A lysine on an exposed loop is the signature of the bacterial glycine cleavage system H protein, where it carries the lipoyl group that ferries intermediates between enzymes. That protein is our target, and the binder is a helical minibinder of 78 residues.

Target sequence: MKIIEGLKYSNDHEWVKVDGNVATIGITDYAQHSLGDIVYVELPELDAKIEKDEAFGTVESVKAASDVYLPVSGTVIKVNEALVDEPELLNADAFENWMICIEMDNQEELDELLNAADYEKICND

Starting binder: GRSREESEEMLREVAEAYSRLRKMESEYRRSRSRRLLERLIRELRRAIREFEEKYPDPDEEARYLLNRMKEILRELEQ

A model of the two together, with the target as the first chain:
Amino acid sequence: MKIIEGLKYSNDHEWVKVDGNVATIGITDYAQHSLGDIVYVELPELDAKIEKDEAFGTVESVKAASDVYLPVSGTVIKVNEALVDEPELLNADAFENWMICIEMDNQEELDELLNAADYEKICND
Amino acid sequence: GRSREESEEMLREVAEAYSRLRKMESEYRRSRSRRLLERLIRELRRAIREFEEKYPDPDEEARYLLNRMKEILRELEQ
């Protein structure tokens, strides 16, 4: 199971990559593995305003459907349309295949997220 | 029982149909087009009938997706 140093993580298996006031969001390798073969991804509209812990999308597999929650509040500025066409890209590499980019409303919310070491602990539980 | 290749082909066929139908449902819910709704219902009924005929005892994952198709159809027919 892959965990990347330098990212922030939620307890719900979402990762966050920060570049200035922009955050890139996806699901972790743990999440895609737990879900199984992914067959459908629902993503938000550009310019959607979404608060921390609200669902921004849905990932469906051959055995389950799961909401994906936004780890920090923001406004959607990019959506990865490749995932709508090829949902299985999340199984191939969940870190390379980011889901959305947002402009963050409040960077202090990042302080509530896990670093890689703490995230690894919850995956080992 | 089925060979591994036969199981993989079954799941691929059902999953591809499910993905296409789910995309069509998403488009219907955004547009509320009556023509798209009618097409979606026809395509769901056809897919369910064809897969039940071709795979009367499907593997667990294919069965899950087929059941999801049936749930969607029931919701649309309300």

Nothing here was measured: both the structures and the effects on binding are computed predictions. Each variant is built on, and compared with, the best design so far, which we call the reference.

## Variant 1: positions 15 and 22

On the binder's first helix, we change alanine 15 to tryptophan and arginine 22 to methionine. Our model estimates that the pair greatly diminishes binding.

In the reference, Ala15 just grazes target Val39, while Arg22 lies against target Tyr40 and forms a salt bridge with target Glu60. The variant cannot be placed reliably. Methionine has no charge to offer a glutamate, and tryptophan may be too large for alanine's space, so either could be responsible.

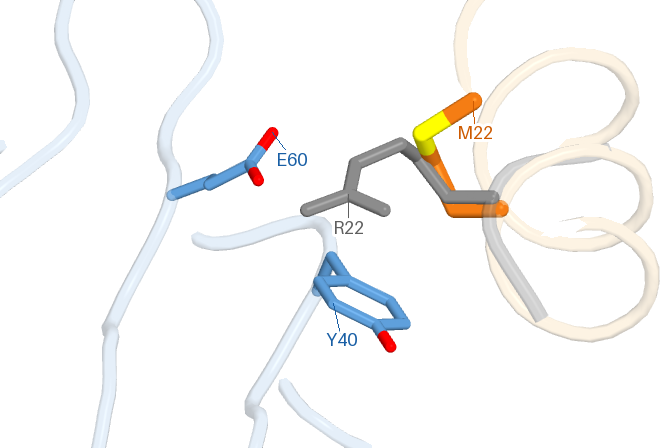
Arginine 22 to methionine, overlaid on the reference pose, with the old side chain in gray, the new one in orange, and target Tyr40 and Glu60 in blue. Each close-up shows one of several predicted models, with close polar atoms joined by dashes; the text follows the consensus of the predictions, so the two can differ.

## Variant 2: positions 17 and 23

Next come alanine 17 to glutamine and lysine 23 to arginine. Against the reference, this variant likely ties on predicted binding.

Binder position 17 makes no lasting contact in either form. Lys23 only brushes target Tyr40, Val84 and Asp85, whereas arginine settles against Tyr40 and Val84. The closer fit brings no evident benefit, and the starting design remains the reference.

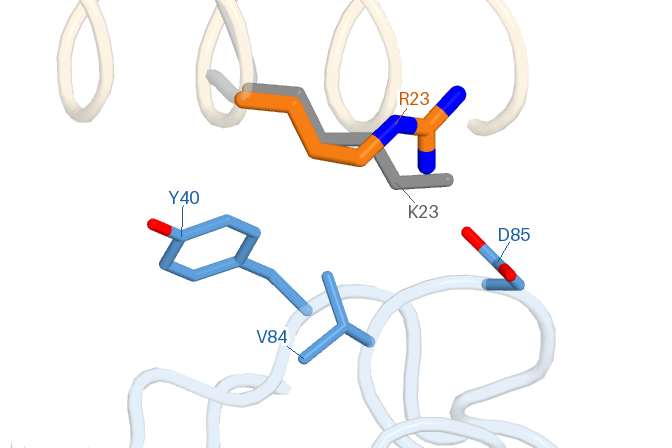
Lysine 23 to arginine beside target Tyr40, Val84 and Asp85.

## Variant 3: positions 19 and 26

This variant changes serine 19 to asparagine and serine 26 to histidine, both on the first helix. Its modelled interaction gains a great deal of strength over the reference.

Asn19 keeps serine's hydrogen bond to the backbone of target Val39. Where Ser26 scarcely reaches target Tyr40 and Glu42, His26 rests on Glu42. Neighbors engage too: binder Ala15 closes onto target Val39, Arg22 adds a salt bridge to target Glu42, and Lys23 meets target Val84. The larger side chains may seat the whole helix better, though we cannot divide the credit. Both carry forward into the new reference.

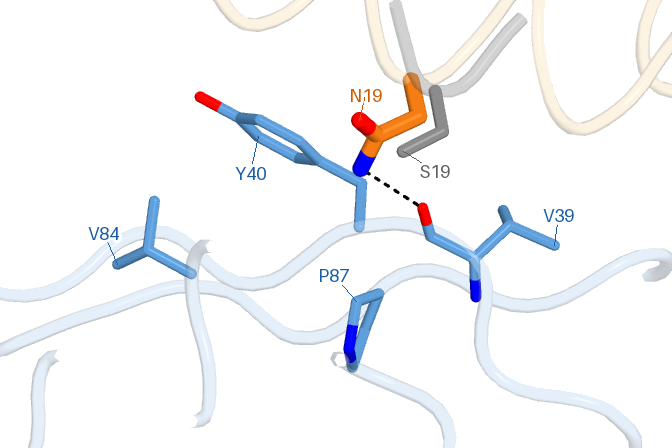
Serine 19 to asparagine among target Val39, Tyr40, Val84 and Pro87.

## Variant 4: positions 19 and 26 again

Now we take asparagine 19 to serine and histidine 26 to glutamine. For this variant, we'd expect binding to be much weaker than the reference's.

Locally, little changes: serine still bonds to the backbone of target Val39, and glutamine still leans on target Glu42. But the contacts just gained by binder Ala15, Arg22 and Lys23 disappear. This suggests that a side chain can matter through how it positions its neighbors.

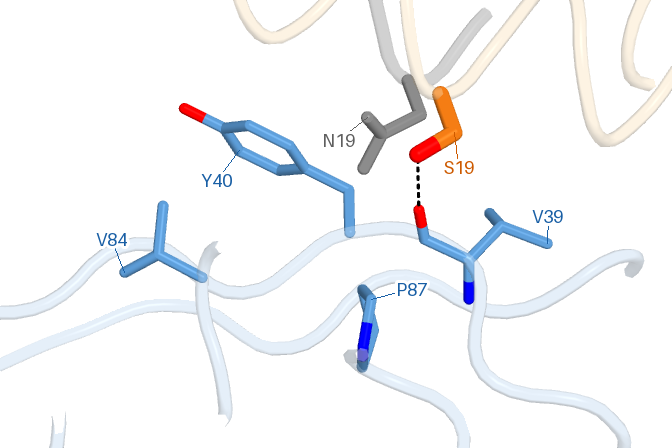
Asparagine 19 to serine among target Val39, Tyr40, Val84 and Pro87.

## Variant 5: positions 61 and 64

On the binder's third helix, the substitutions are glutamate 61 to leucine and tyrosine 64 to methionine. The model estimates that they reduce binding.

Leucine retains glutamate's contact with target Val62 and removes a negative charge near target Asp37, which looks helpful. Methionine, however, only skims target Val62 and the signature Lys63, where the tyrosine ring sits snugly. Binder Leu11 also loses touch with that valine. New hydrogen bonds from binder Arg68 to the backbone of target Ser61 and Val62 apparently do not make up for the lost packing.

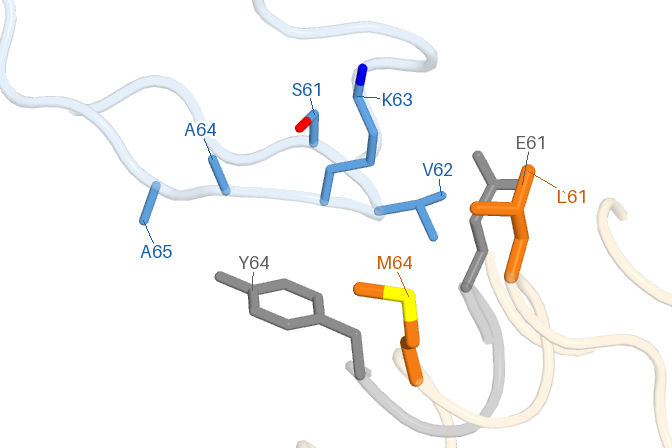
Tyrosine 64 to methionine and glutamate 61 to leucine beside the target stretch from Ser61 to Ala65.

## Variant 6: positions 22 and 65

Here we change arginine 22 to glutamate and leucine 65 to arginine. Against the reference, the variant is predicted to lose heavily on binding.

Binder Arg22 lies on target Tyr40 and pairs with target Glu42 and Glu60, while binder Leu65 covers target Val39 and Val62. No dependable bound structure emerges after the changes. Both are plausible culprits, since one aims an acid at other acids and the other puts a charge against hydrophobic side chains.

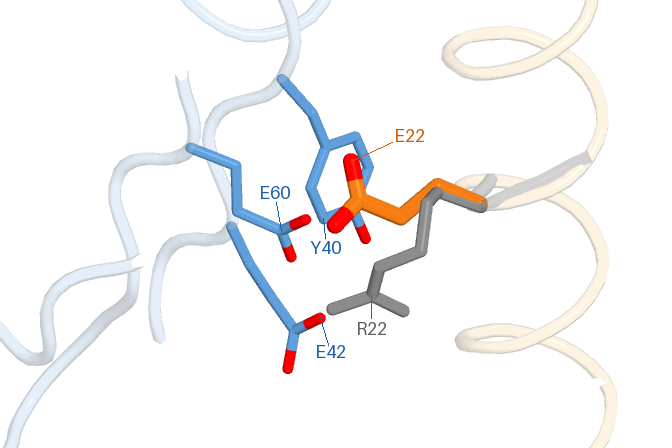
Arginine 22 to glutamate, overlaid on the reference pose, with target Tyr40, Glu42 and Glu60.

## Variant 7: positions 18 and 19

The substitutions are tyrosine 18 to histidine and asparagine 19 to glycine. The computed interaction loses much of its strength against the reference.

Binder Tyr18 lies across target Val39 and Glu60 and hydrogen bonds to the latter, while Asn19 holds the backbone of that same valine. The variant's position on the target is uncertain. Histidine may be too short to do tyrosine's job, and glycine both removes a bonding side chain and tends to loosen a helix.

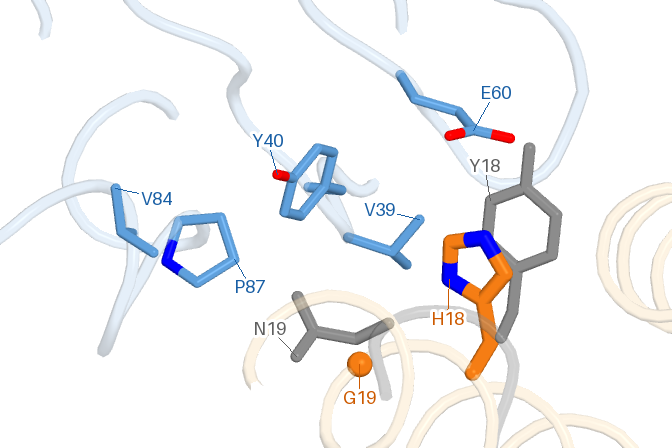
Tyrosine 18 to histidine and asparagine 19 to glycine near target Val39, Tyr40, Glu60, Val84 and Pro87.

## Variant 8: positions 23 and 26

With lysine 23 to isoleucine and histidine 26 to arginine, we'd expect binding to be weaker than the reference's.

Isoleucine still touches target Val84 but cannot reproduce lysine's hydrogen bond to its backbone. Arg26 leaves histidine's partner, target Glu42, to contact target Val84 and form a salt bridge with Glu81. Binder Ala15 comes off target Val39, and binder Glu61 is no longer close to target Asp37. The binder may be shifting slightly, at a cost that the more attractive charge arrangement does not repay.

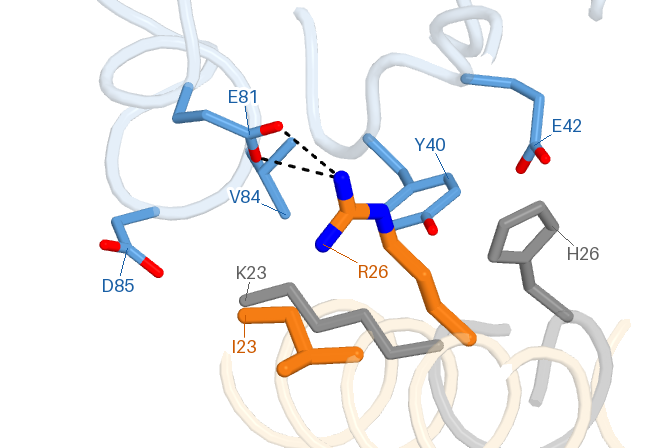
Lysine 23 to isoleucine and histidine 26 to arginine with target Tyr40, Glu42, Glu81, Val84 and Asp85.

## Variant 9: positions 22 and 64

This variant combines arginine 22 to tyrosine with tyrosine 64 to valine. Our model estimates a steep drop in binding.

It finds no convincing placement, so we can only reason from the old contacts. Tyrosine cannot replace arginine's salt bridges to target Glu42 and Glu60. Valine, small and poorly suited to helices, probably cannot cover target Val62 and Lys63 as the ring of Tyr64 does.

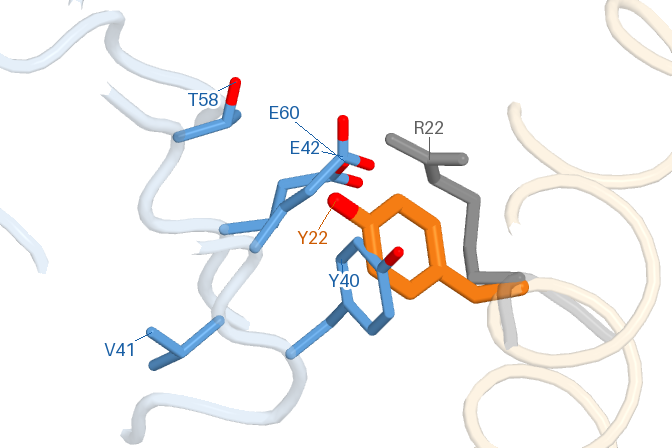
Arginine 22 to tyrosine, overlaid on the reference pose, near target Tyr40, Glu42, Thr58 and Glu60.

## Variant 10: positions 64 and 68

On the third helix, we change tyrosine 64 to glutamine and arginine 68 to glycine. Against the reference, the pair likely loses on predicted binding by a wide margin.

Glutamine makes only glancing contact with target Val62 and Lys63, and glycine gives up arginine's salt bridge to target Glu60. The first helix suffers as well: Leu11 leaves target Val62, Tyr18 no longer presses on target Glu60, and Arg22 loses target Glu42. The two helices appear to depend on each other for their fit.

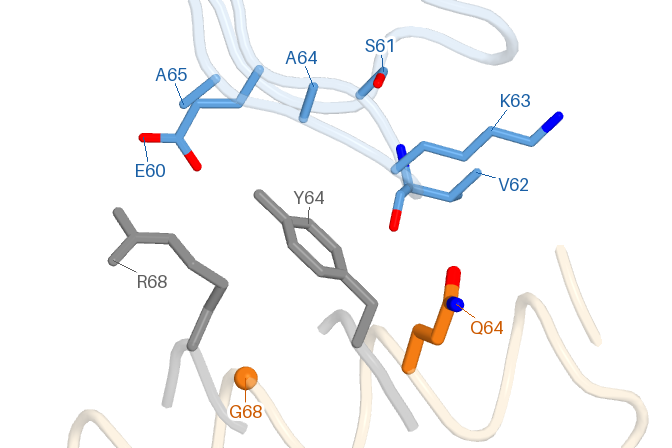
Tyrosine 64 to glutamine and arginine 68 to glycine beside the target stretch from Glu60 to Ala65.

## Variant 11: positions 25 and 42

The substitutions are glutamate 25 to histidine on the binder's first helix and arginine 42 to glutamate on its second. The modelled interaction gains strength over the reference.

Neither position has a steady contact with the target, before or after, so the contacts do not explain the gain. An effect on the binder's own fold is possible but unproven. Both substitutions carry forward, making this the reference.

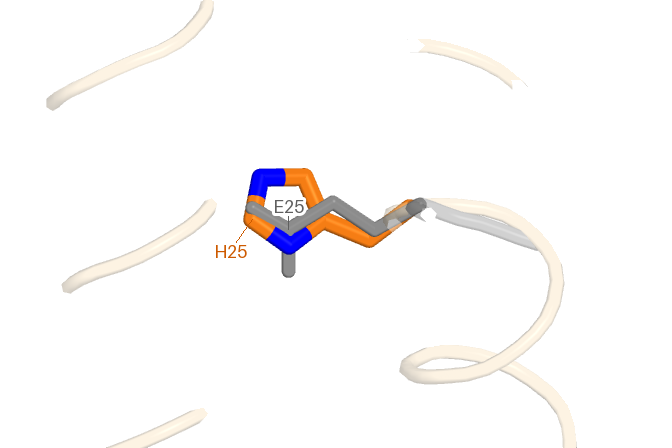
Glutamate 25 to histidine, with no target residue near enough to draw.

## Variant 12: positions 19 and 68

For the variant with asparagine 19 to tryptophan and arginine 68 to tyrosine, we'd expect far weaker binding than the reference's.

Asn19 bonds to the backbone of target Val39, and Arg68 pairs with target Glu60. With aromatic rings in their places, the model cannot settle on a complex. Tryptophan may crowd the target's strand, while tyrosine lacks the positive charge that suits the glutamate.

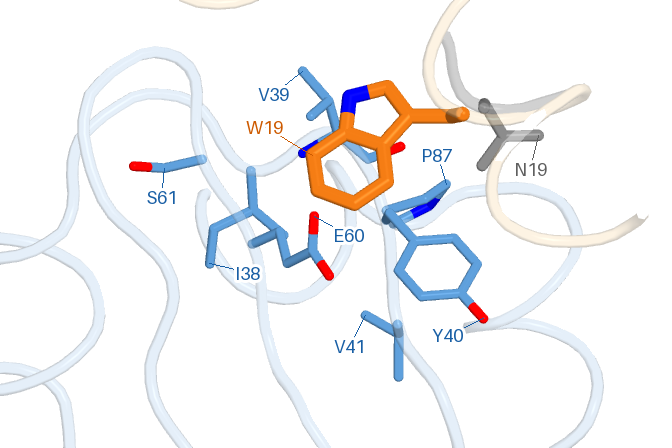
Asparagine 19 to tryptophan, overlaid on the reference pose, near target Ile38 to Val41, Glu60, Ser61 and Pro87.

## Variant 13: positions 18 and 23

Next are tyrosine 18 to aspartate and lysine 23 to methionine. The model estimates that they sharply diminish binding.

No trustworthy pose results. Aspartate removes the ring that covers target Val39 and would set a negative charge near target Glu60, tyrosine's hydrogen bond partner. Methionine might mimic lysine's contact with target Tyr40 and Val84, but its side chain cannot donate a hydrogen bond to the valine's backbone.

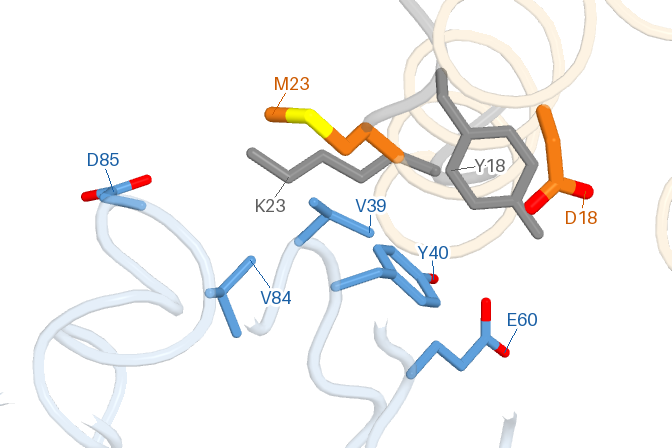
Lysine 23 to methionine and tyrosine 18 to aspartate with target Val39, Tyr40, Glu60, Val84 and Asp85.

## Variant 14: positions 19 and 29

We change asparagine 19 to histidine and arginine 29 to tyrosine. Against the reference, this variant is expected to lose on binding.

Binder position 29 has no lasting target contact either way. His19 trades the backbone bond at target Val39 for one at Val84, and nestles against target Tyr40, Asp85 and Pro87. Binder Lys23 swaps its own bond to Val84 for a salt bridge with Asp85, and Tyr64 gains contact with target Ala64. Meanwhile, Ala15 leaves target Val39 and His26 loses a hydrogen bond to target Glu42. The new contacts seem to be worth less than those they displace.

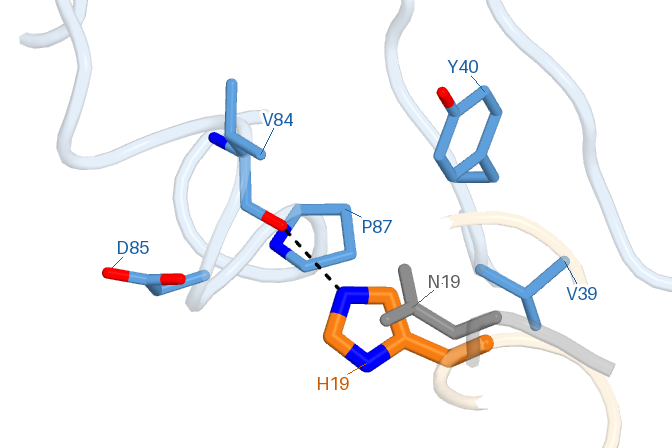
Asparagine 19 to histidine among target Val39, Tyr40, Val84, Asp85 and Pro87.

## Variant 15: positions 23 and 61

This variant carries lysine 23 to leucine and glutamate 61 to valine. Its predicted interaction loses a great deal of strength against the reference.

The binder no longer docks with any certainty. Leucine cannot supply lysine's hydrogen bond to the backbone of target Val84. Valine removes the like charge near target Asp37, but its branched shape may disturb the helix where glutamate meets target Val62. We cannot tell which matters more.

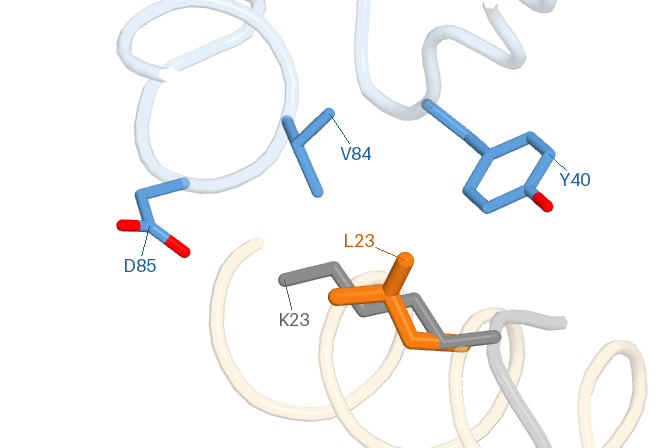
Lysine 23 to leucine beside target Tyr40, Val84 and Asp85.

## Variant 16: positions 23 and 64

With lysine 23 to histidine and tyrosine 64 to aspartate, we'd expect binding to be much weaker than the reference's.

The binder adopts a different pose. His23 faintly touches target Tyr69 instead of engaging Tyr40 and Val84, and Asp64 has no stable contact to replace tyrosine's hold on target Val62 and Lys63. Weakening an anchor on each helix plausibly undoes the original arrangement.

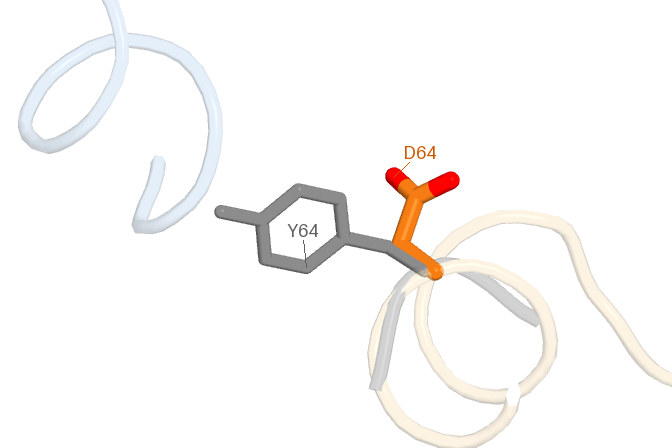
Tyrosine 64 to aspartate, with the old binder overlaid on the new pose and no target residue near enough to draw.

## What the predictions favor

The best design is variant 11, whose predicted binding is far better than the starting binder's. It carries serine 19 to asparagine, glutamate 25 to histidine, serine 26 to histidine and arginine 42 to glutamate.

Final binder: GRSREESEEMLREVAEAYNRLRKMHHEYRRSRSRRLLERLIEELRRAIREFEEKYPDPDEEARYLLNRMKEILRELEQ

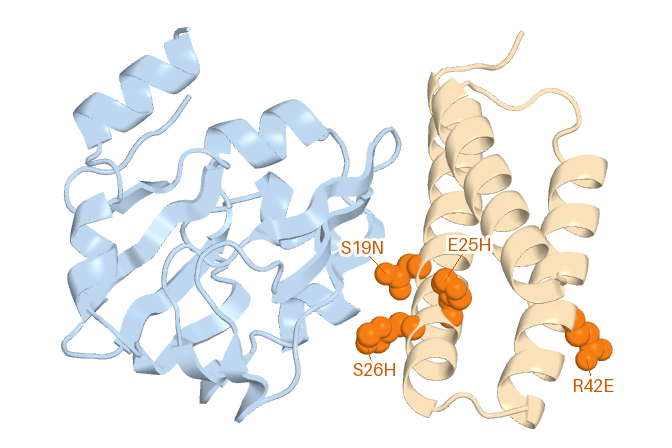
The final complex, with the target in pale blue, the binder in pale orange and the side chains that differ from the start as orange spheres.

Every variant changes two residues, so preferences at single positions are inferences. Around target Val39 and Val62, the predictions favor close hydrophobic cover from binder Leu11, a small Ala15 and Leu65. They also favor tyrosines at binder position 18, where the hydroxyl can reach target Glu60, and at 64, where the ring lies against the lysine's loop.

The target's glutamates are best met with positive or hydrogen-bonding side chains. Binder Arg22 bridges target Glu42 and Glu60, Arg68 also pairs with Glu60, and His26 bonds to Glu42. Binder Arg30 reaches target Glu45, although no variant tests it. Exposed target backbone appears to suit donors of the proper length, with binder Asn19 at Val39 and Lys23 at Val84.

The predictions discourage placing acids opposite the target's glutamates, putting a charge in place of Leu65, replacing either tyrosine with something smaller, or exchanging the backbone donors for hydrophobic or bulky residues. Above all, they favor keeping both contacting helices seated, since variants that gain a contact while loosening established ones fare worse.